# Tracing a nanobody's contacts with the head closure knob

Target, the head closure knob: MRYDTLISFVKFRRGDYNAETGNYEKASPEKTVTHASVMNAGQETMRLLYGEIRQGALIVQIQGHFEQPFDRIEIAGKPYAVDQRRRLRTKETFIVSEVQ

Starting nanobody (both chains numbered sequentially, without antibody numbering): QVQLVESGGGSVQAGGSLRLSCAASGSRFRLHIRGWFRQAPGKEREGVAALNTFDDKTYYANSVKGRFTVSLDNAKNTVYLQMNSLKPEDTALYYCAAAYGNLIDVLNDYKYDYWGQGTQVTVSA

Computed backbone of the complex, before any changes:
Amino acid sequence: MRYDTLISFVKFRRGDYNAETGNYEKASPEKTVTHASVMNAGQETMRLLYGEIRQGALIVQIQGHFEQPFDRIEIAGKPYAVDQRRRLRTKETFIVSEVQ
Amino acid sequence: QVQLVESGGGSVQAGGSLRLSCAASGSRFRLHIRGWFRQAPGKEREGVAALNTFDDKTYYANSVKGRFTVSLDNAKNTVYLQMNSLKPEDTALYYCAAAYGNLIDVLNDYKYDYWGQGTQVTVSA
């Protein structure tokens, strides 16, 4: 398995206060870049996990484990939500879907 | 579109209890993160309680620990906030919120994508 795709683990940060909404906006996130194997999720996996065929669902695997807290995985400038995570002895896998 | 609808707000005397409900509809798949927030007049919106179904953990603001309980009925796609031993300082507009996928620090409102309209809770002395 080749780990030839750059990905980012993304952690959101609190941004400026928005007086119109009474809430804080998101700031520029913290990103940690690593190499991963990235593959399309198969149709069977998509049906089992999502109940439908879903564009942009991916399987992401890294060597070792990512030990820092994070919110999203970014791939090619697109944010992905982590729908499943499995820690193996020497690897870690994520099933991710594009945030729309 | 995901829609969140809160209910169960109202007025109660201090020491009383209320149960808020938040029904979700229109989601295409599971909303992993469900949270409750509140905002009193003149104050910032604050996280109250949240449930992360990714790791099956619940989270509470220190001001409500031991008094409030968040729970989820998956079959109804409805999250609840059981509020016991209510105090005047719990008076606020209560919102439910939701997001897809795993997230960290889920008592922070900027993590959430979908929001309800809010339900008023008023606790008199």
């Amino acid at each position: 398995m080749r780990y030839d795709t750059l990905i980012s683990f993304v952690k959101f940060r609190r941004g400026d206060y928005n007086a119109e909404t009474g809430n804080y906006e998101k700031a520029s996130p913290e990103k940690t870049v690593t190499h991963a194997s990235v593959m399309n999720a198969g149709q069977e996996t998509m049906r089992l996990l999502y109940g439908e065929i879903r564009q942009g669902a991916l399987i992401v695997q890294i060597q070792g484990h990512f030990e820092q807290p994070f919110d999203r995985i970014e791939i090619a400038g697109k944010p992905y939500a982590v729908d499943q995570r499995r820690r193996l002895r020497t690897k870690e896998t994520f099933i991710v879907s594009e945030v729309q | 579109q995901v829609q969140l609808v809160e209910s169960g707000g109202g007025s109660v005397q201090a020491g009383g209890s209320l149960r808020l409900s938040c029904a979700a509809s229109g989601s295409r798949f599971r909303l992993h993160i469900r949270g409750w927030f509140r905002q009193a007049p003149g104050k910032e919106r604050e996280g109250v309680a949240a449930l992360n179904t990714f790791d099956d953990k619940t989270y509470y603001a220190n001001s409500v620990k031991g008094r409030f309980t968040v729970s989820l009925d998956n079959a109804k796609n409805t999250v609840y906030l059981q509020m016991n031993s209510l105090k005047p300082e719990d008076t606020a507009l209560y919102y439910c919120a939701a997001a897809y996928g795993n997230l960290i620090d889920v008592l922070n409102d900027y993590k959430y994508d979908y929001w309800g309209q809010g339900t008023q809770v008023t606790v008199s002395a």

The structures and binding outcomes here are computed predictions, with no experiment behind them.

## Trial 1

The binder received F54→D in CDR2 and L103→W in CDR3. F54 had rested on the target's V82–R85 strand, and L103 against target D71 and R72. It seemed from the prediction that the pair was strongly unfavorable to binding. No reliable pose emerged. Aspartate may have been repelled by target D83, or tryptophan may have been too bulky.

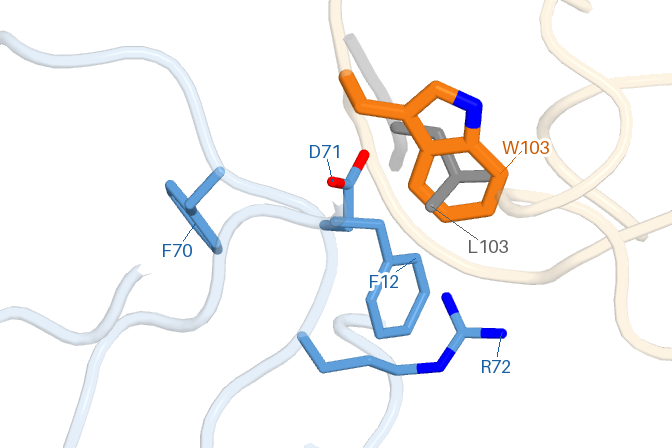
Binder L103→W near target F12, F70, D71 and R72, with the old side chain gray, the new one orange and target residues blue. Here and below, any dashes link polar atoms that lie close in one sampled model; the discussion ignores those that don't recur across predictions.

## Trial 2

Y100→V and I104→K both changed CDR3. Y100 had made a backbone hydrogen bond to target R72, while I104 touched target K11, P69, F70 and D71 and bonded to D71 through its backbone. According to the prediction, this variant bound far worse than the running best, still the starting design. It could not be placed with confidence, perhaps because lysine brought positive charge near target K11.

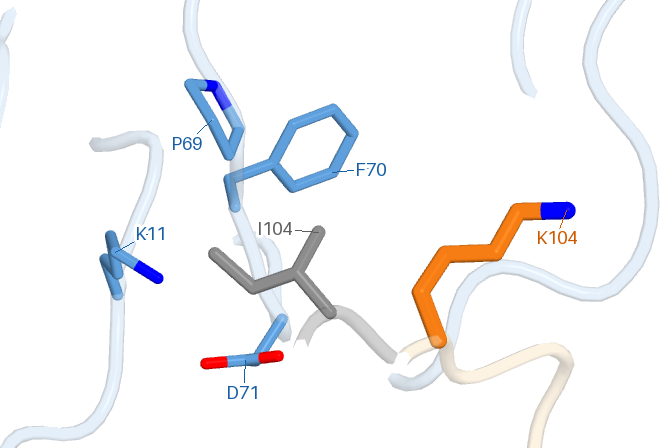
Binder I104→K near target K11, P69, F70 and D71.

## Trial 3

T53→S changed a CDR2 residue with no lasting target contact, and I104→G removed the side chain lying on target P69 and F70. When these were modeled, the complex was destabilized. Neither new residue held on to the target, and binder F29, H32 and F54 also lost contacts. Glycine probably offered too little surface and left the loop too flexible.

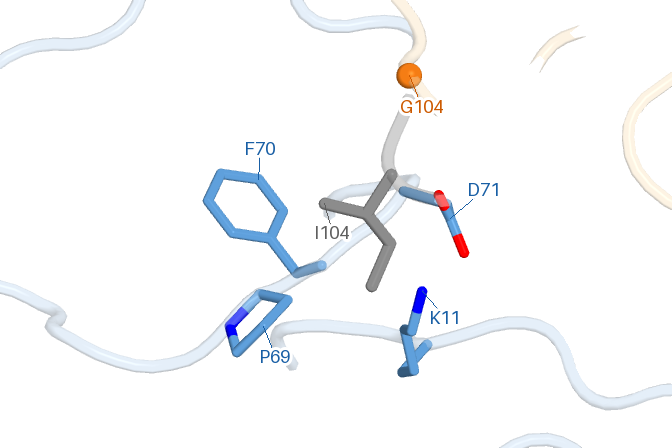
Binder I104→G near target K11, P69, F70 and D71.

## Trial 4

CDR3 took Y100→R, D105→E and N108→E. Y100 had its backbone bond to target R72, D105 grazed target K11, and N108 hydrogen-bonded to target R14. The combination appeared favorable to predicted binding and became the running best.

R100 kept the backbone bond and added a hydrogen bond to target S97, despite sitting near the like-charged target R54. Binder R28 gained a backbone bond to that same R54, whereas the glutamates only brushed K11 and R14. The new hydrogen bonds may explain the gain, although no mutation was isolated.

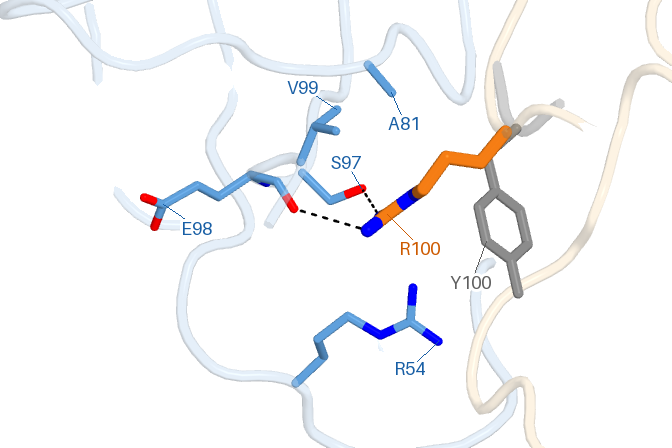
Binder Y100→R near target R54, A81, S97, E98 and V99.

## Trial 5

L103→T and I104→L altered neighboring residues that lay against target D71 and target K11, P69 and F70, respectively. The variant was predicted to bind much worse than the running best. There was no dependable pose to inspect. Threonine shortened a nonpolar side chain and leucine moved a branch point, so the loop may have been sensitive to shape here.

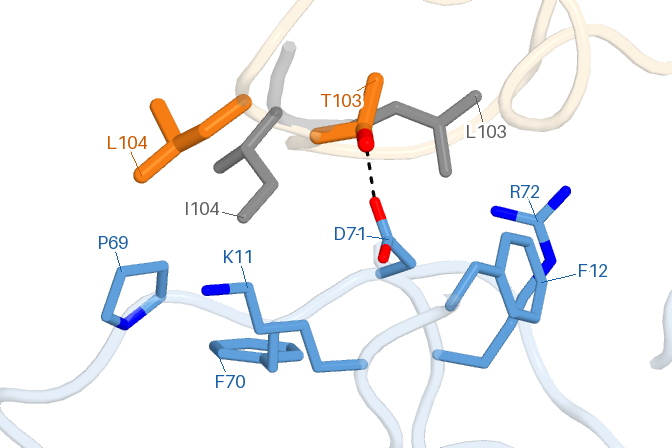
Binder I104→L and L103→T near target K11, F12, P69, F70, D71 and R72.

## Trial 6

I104→T changed the residue over target P69 and F70, and E105→D shortened the acid skimming target K11. Modeling them left the complex about as stable as before, and the running best stayed. T104 retained P69 and the backbone bond to D71 and added a hydrogen bond to D71, while D105 formed a salt bridge with K11. These polar gains may have balanced the lost packing against K11 and F70.

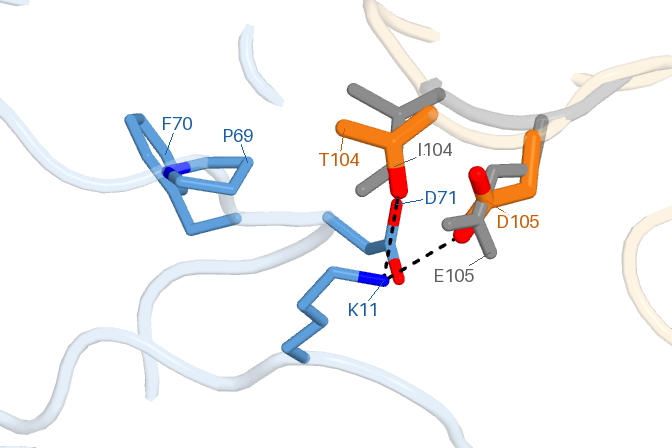
Binder I104→T and E105→D near target K11, P69, F70 and D71.

## Trial 7

R100→F replaced the partner of target S97, and Y110→H replaced a ring that lay along target F12, R13 and R14 and bonded to the R14 backbone. In the prediction, these seemed very unfavorable to binding. No trustworthy pose was found. Phenylalanine cannot donate arginine's hydrogen bond, and histidine lacks tyrosine's reach, so either could have contributed.

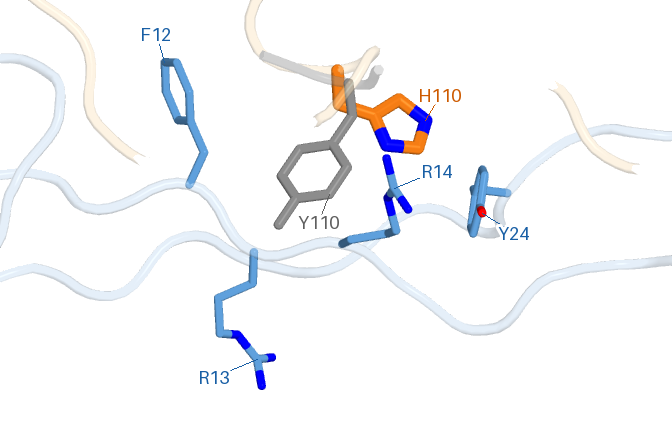
Binder Y110→H near target F12, R13, R14 and Y24.

## Trial 8

The mutations were F29→E in CDR1, N102→R and I104→W. F29 had only grazed target R54, N102 paired backbone to backbone with target V82, and I104 covered target K11, P69 and F70. The prediction put binding far below that of the running best.

E29 formed a salt bridge with R54, but R102, while keeping its backbone pairing, approached target R85. W104 still touched P69 and F70. Repulsion between the arginines or the bulk of tryptophan may have outweighed the new bridge.

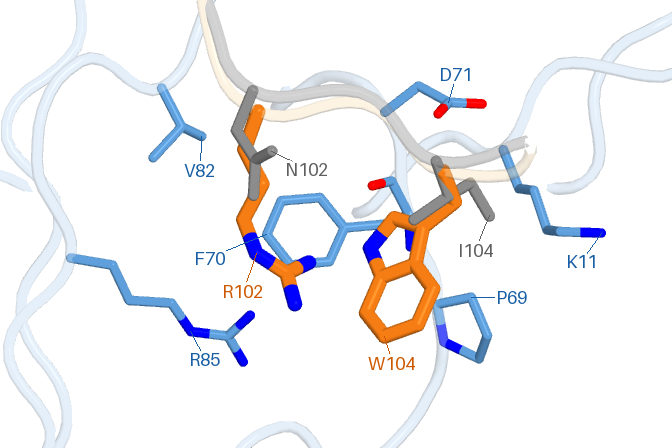
Binder I104→W and N102→R near target K11, P69, F70, D71, V82 and R85.

## Trial 9

I104→W, again at the target's P69–F70 loop, was paired with K111→R. K111 had leaned on target F12 and formed a salt bridge with target D71. When the pair was modeled, the complex was severely destabilized and had no convincing pose. Arginine preserved the charge, which suggested a problem of size or geometry at one or both positions.

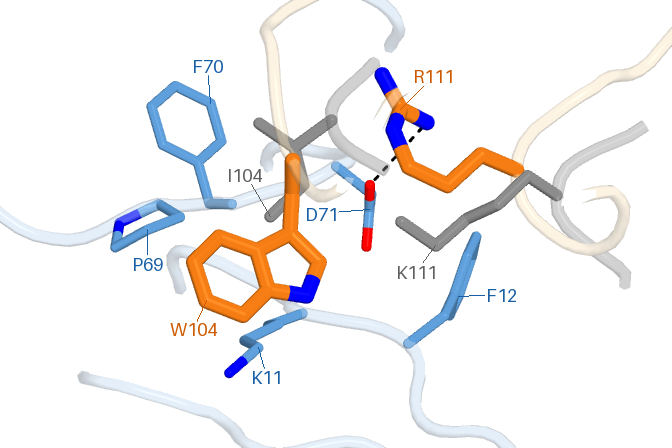
Binder I104→W and K111→R near target K11, F12, P69, F70 and D71.

## Trial 10

N102→L changed the backbone partner of target V82, and Y110→W enlarged the ring along target F12–R14. Together they appeared highly unfavorable to predicted binding. L102 kept the pairing and nestled against V82, while W110 spread onto target Y24 and K26 without tyrosine's bond to the R14 backbone. Binder E44, F54 and K111 lost some packing. These mixed changes did not readily explain so large a drop.

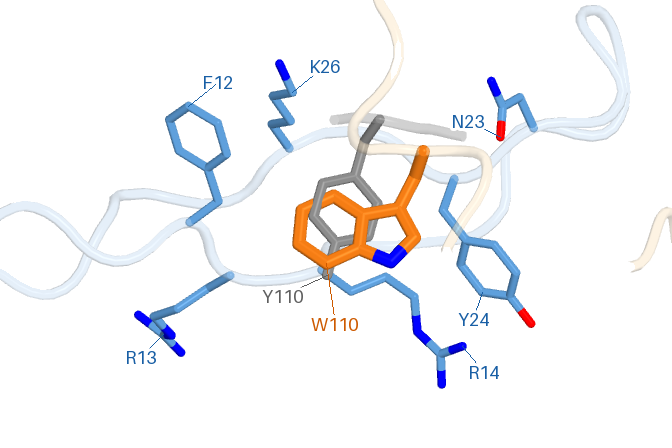
Binder Y110→W near target F12, R13, R14, N23, Y24 and K26.

## Trial 11

L103→T was combined with E105→I, replacing the leucine against target D71 and the acid at the edge of target K11. According to the prediction, the variant bound far more weakly than the running best. Its position on the target was uncertain, as with the earlier T103 variant. Threonine was the shared suspect, though removing negative charge near K11 may also have hurt.

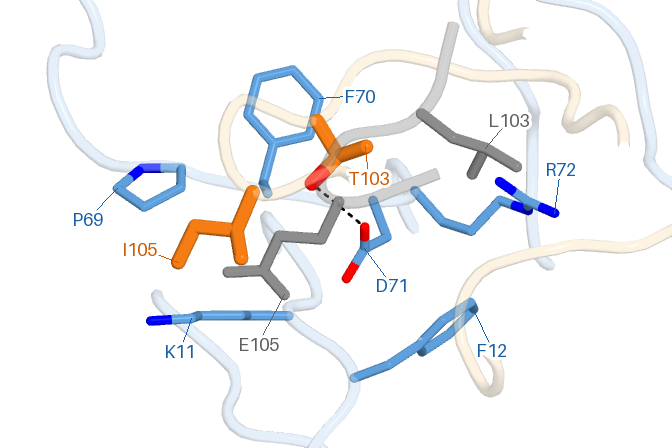
Binder L103→T and E105→I near target K11, F12, P69, F70, D71 and R72.

## Trial 12

F54→K replaced the ring over target V82, D83 and Q84, and L103→I reshaped the contact with target D71. With both modeled, the complex was greatly destabilized. K54 hydrogen-bonded to the D83 backbone in place of the ring's packing, and I103 scarcely reached D71 and R72. As with aspartate earlier, a charged residue at binder position 54 may have suited this strand poorly, but position 103 had changed both times too.

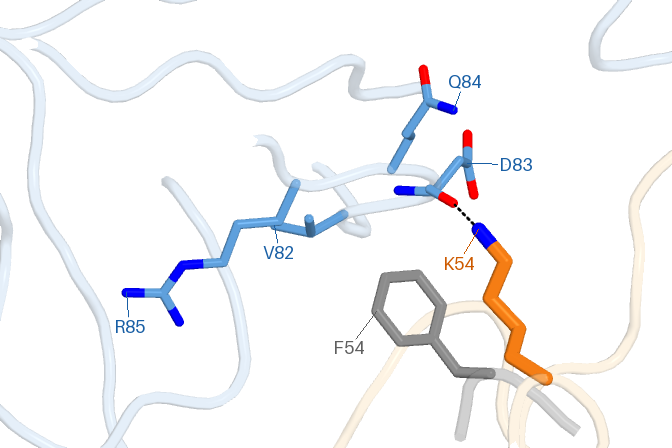
Binder F54→K near target V82, D83, Q84 and R85.

## Trial 13

R100→Q, L103→H and K111→L changed the residues that bonded to target S97, touched target D71 and formed the salt bridge with D71, respectively. The set seemed unfavorable to predicted binding.

The pose shifted. The binder's new glutamine engaged the target's last residues, E98, V99 and Q100, and H103 moved to target V82. L111 still touched target F12 and D71 but could not form the salt bridge, and losing that anchor may have let the binder slide.

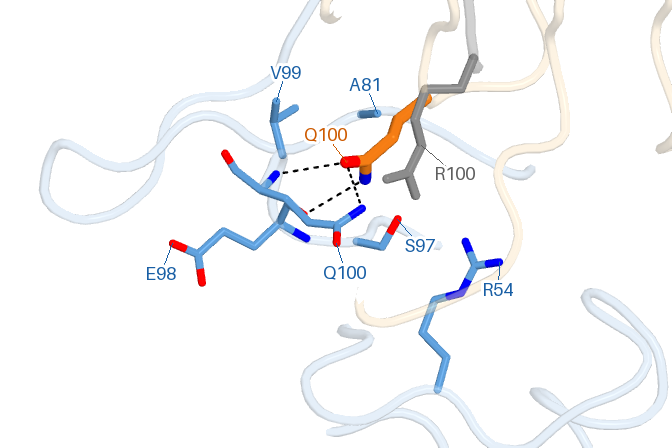
Binder R100→Q near target R54, A81, S97, E98, V99 and Q100.

## Trial 14

I104→A trimmed the side chain against target K11, P69 and F70, while D109→S changed a CDR3 residue with no persistent target contact. This variant was predicted to bind better than the running best and replaced it.

A104 kept P69 and the backbone bond to target D71. S109 added hydrogen bonds to target N23, and binder Y110 settled against target Y24. Given the glycine and threonine variants, a small side chain at 104 seemed sufficient to seat the backbone, though the gain could have come from serine.

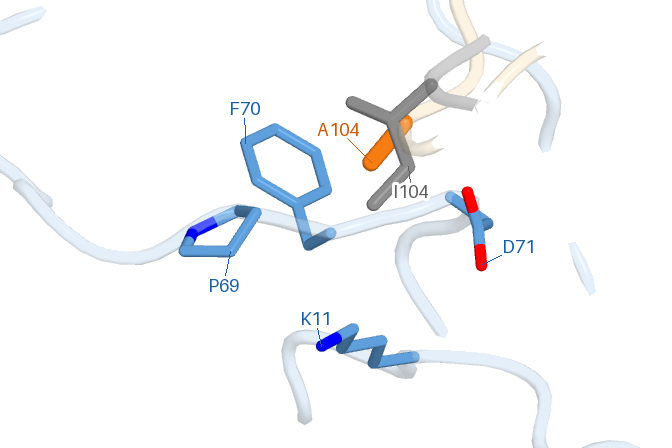
Binder I104→A near target K11, P69, F70 and D71.

## Trial 15

F54→I changed the ring spanning target V82–R85, and E105→D shortened an acid that by now formed a salt bridge with target K11. When these were modeled, the complex was stabilized, and both were carried forward.

I54 touched only target D83, and D105 preserved the bridge. Binder N102 gained hydrogen bonds to target R72 and the F70 backbone, along with packing against V82. The smaller side chains may have let CDR3 seat more closely.

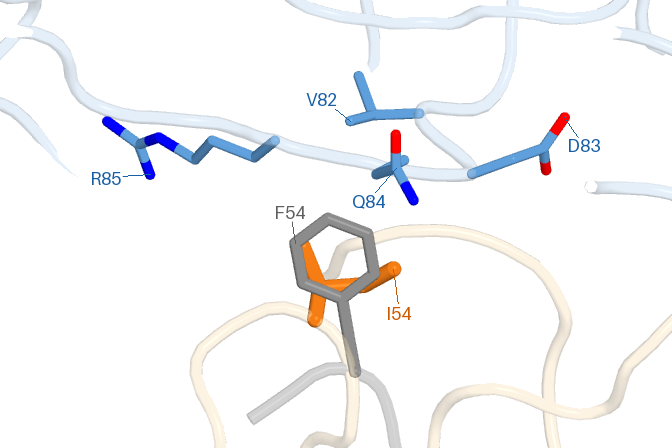
Binder F54→I near target V82, D83, Q84 and R85.

## Trial 16

G101→S added a side chain where CDR3 skimmed target A81, V82 and D83, and S109→H replaced the partner of target N23. The pair appeared markedly unfavorable to binding in the model.

S101 bonded to target D71 and R72, and H109 lay against N23 and Y24. However, binder H32 and I54 lost target D83, and N102 lost its bond to the F70 backbone. The added bulk may have pushed the binder out of its earlier fit.

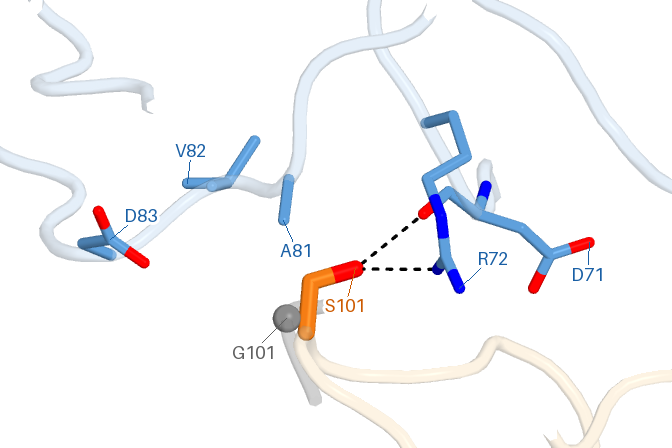
Binder G101→S near target D71, R72, A81, V82 and D83.

## Trial 17

R100→Y, L103→Y and K111→L replaced the partner of target S97 and the residues lying against target F12 and D71. Predicted binding was far worse than for the running best.

Y100 made a backbone bond to target R72, Y103 turned to target V82, and L111 retained only F12. Binder N102 lost its bonds to target F70, R72 and V82. As in trial 13, a ring at 103 and an uncharged 111 seemed to dislodge the middle of the loop.

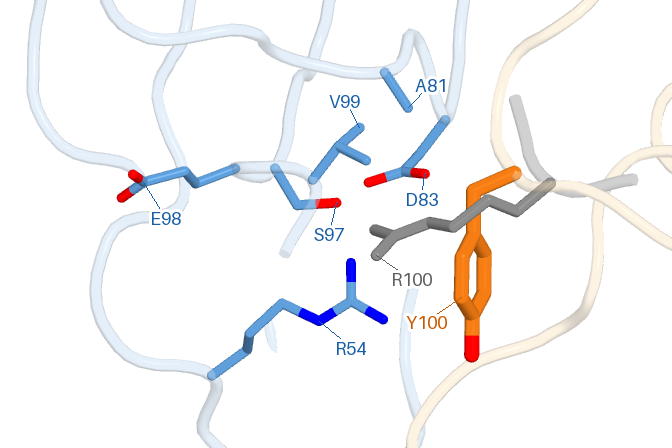
Binder R100→Y near target R54, A81, D83, S97, E98 and V99.

## Trial 18

A104→F and D105→F introduced adjacent rings. A104 had touched target P69 and F70 and made backbone bonds to F70 and D71, while D105 held the salt bridge with target K11. Modeling these mutations left the complex much less stable.

F104 kept P69 and the D71 bond but lost F70, and F105 found no lasting partner. Binder N102 also lost its bonds to F70 and R72. Crowding and the missing salt bridge were both plausible causes.

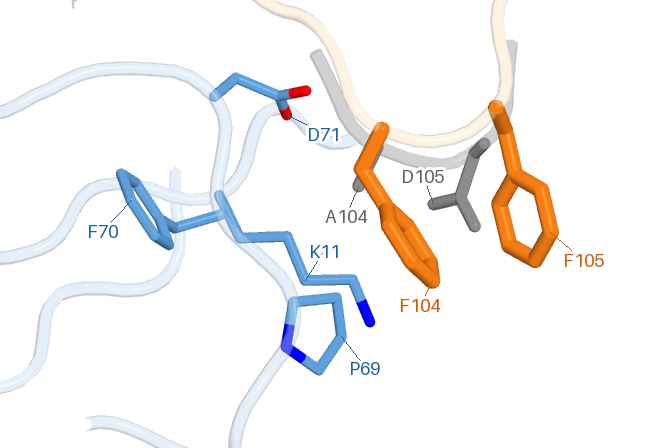
Binder A104→F and D105→F near target K11, P69, F70 and D71.

## The resulting design

The best design came from trial 15: QVQLVESGGGSVQAGGSLRLSCAASGSRFRLHIRGWFRQAPGKEREGVAALNTIDDKTYYANSVKGRFTVSLDNAKNTVYLQMNSLKPEDTALYYCAAARGNLADVLESYKYDYWGQGTQVTVSA

It carried F54→I, Y100→R, I104→A, N108→E and D109→S, with position 105 back at aspartate. Its modeled interface was confident, and it was predicted to bind far better than the start.

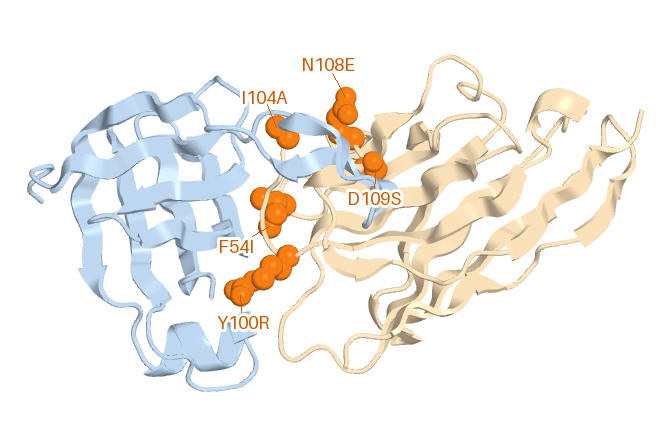
The whole final complex, with the target pale blue, the binder pale orange and side chains differing from the start as orange spheres.

## What this target wants from a binder

The predictions favored an interface carried by CDR3. At its center, binder N102 and A104 hydrogen-bonded to target F70, D71, R72 and V82, largely through backbone atoms. Glycine at 101, leucine at 103 and a compact side chain at 104 suited this arrangement, while Y110 covered target F12–R14, Y24 and K26.

Around that center, they favored acids at binder 105 and 108 for target K11 and R14, and lysine at 111 for target D71. Arginine at 100 and serine at 109 supplied hydrogen bonds to target S97 and N23. Outside CDR3, binder H32 and a nonpolar residue at 54 rested on target D83, and the R28 backbone bonded to target R54.

They disfavored glycine, lysine or large rings at 104, charge at 54, nonpolar residues at 105, and every replacement tried at 101, 102, 103, 110 and 111. Because mutations always came in groups, these preferences remained inferences about individual positions.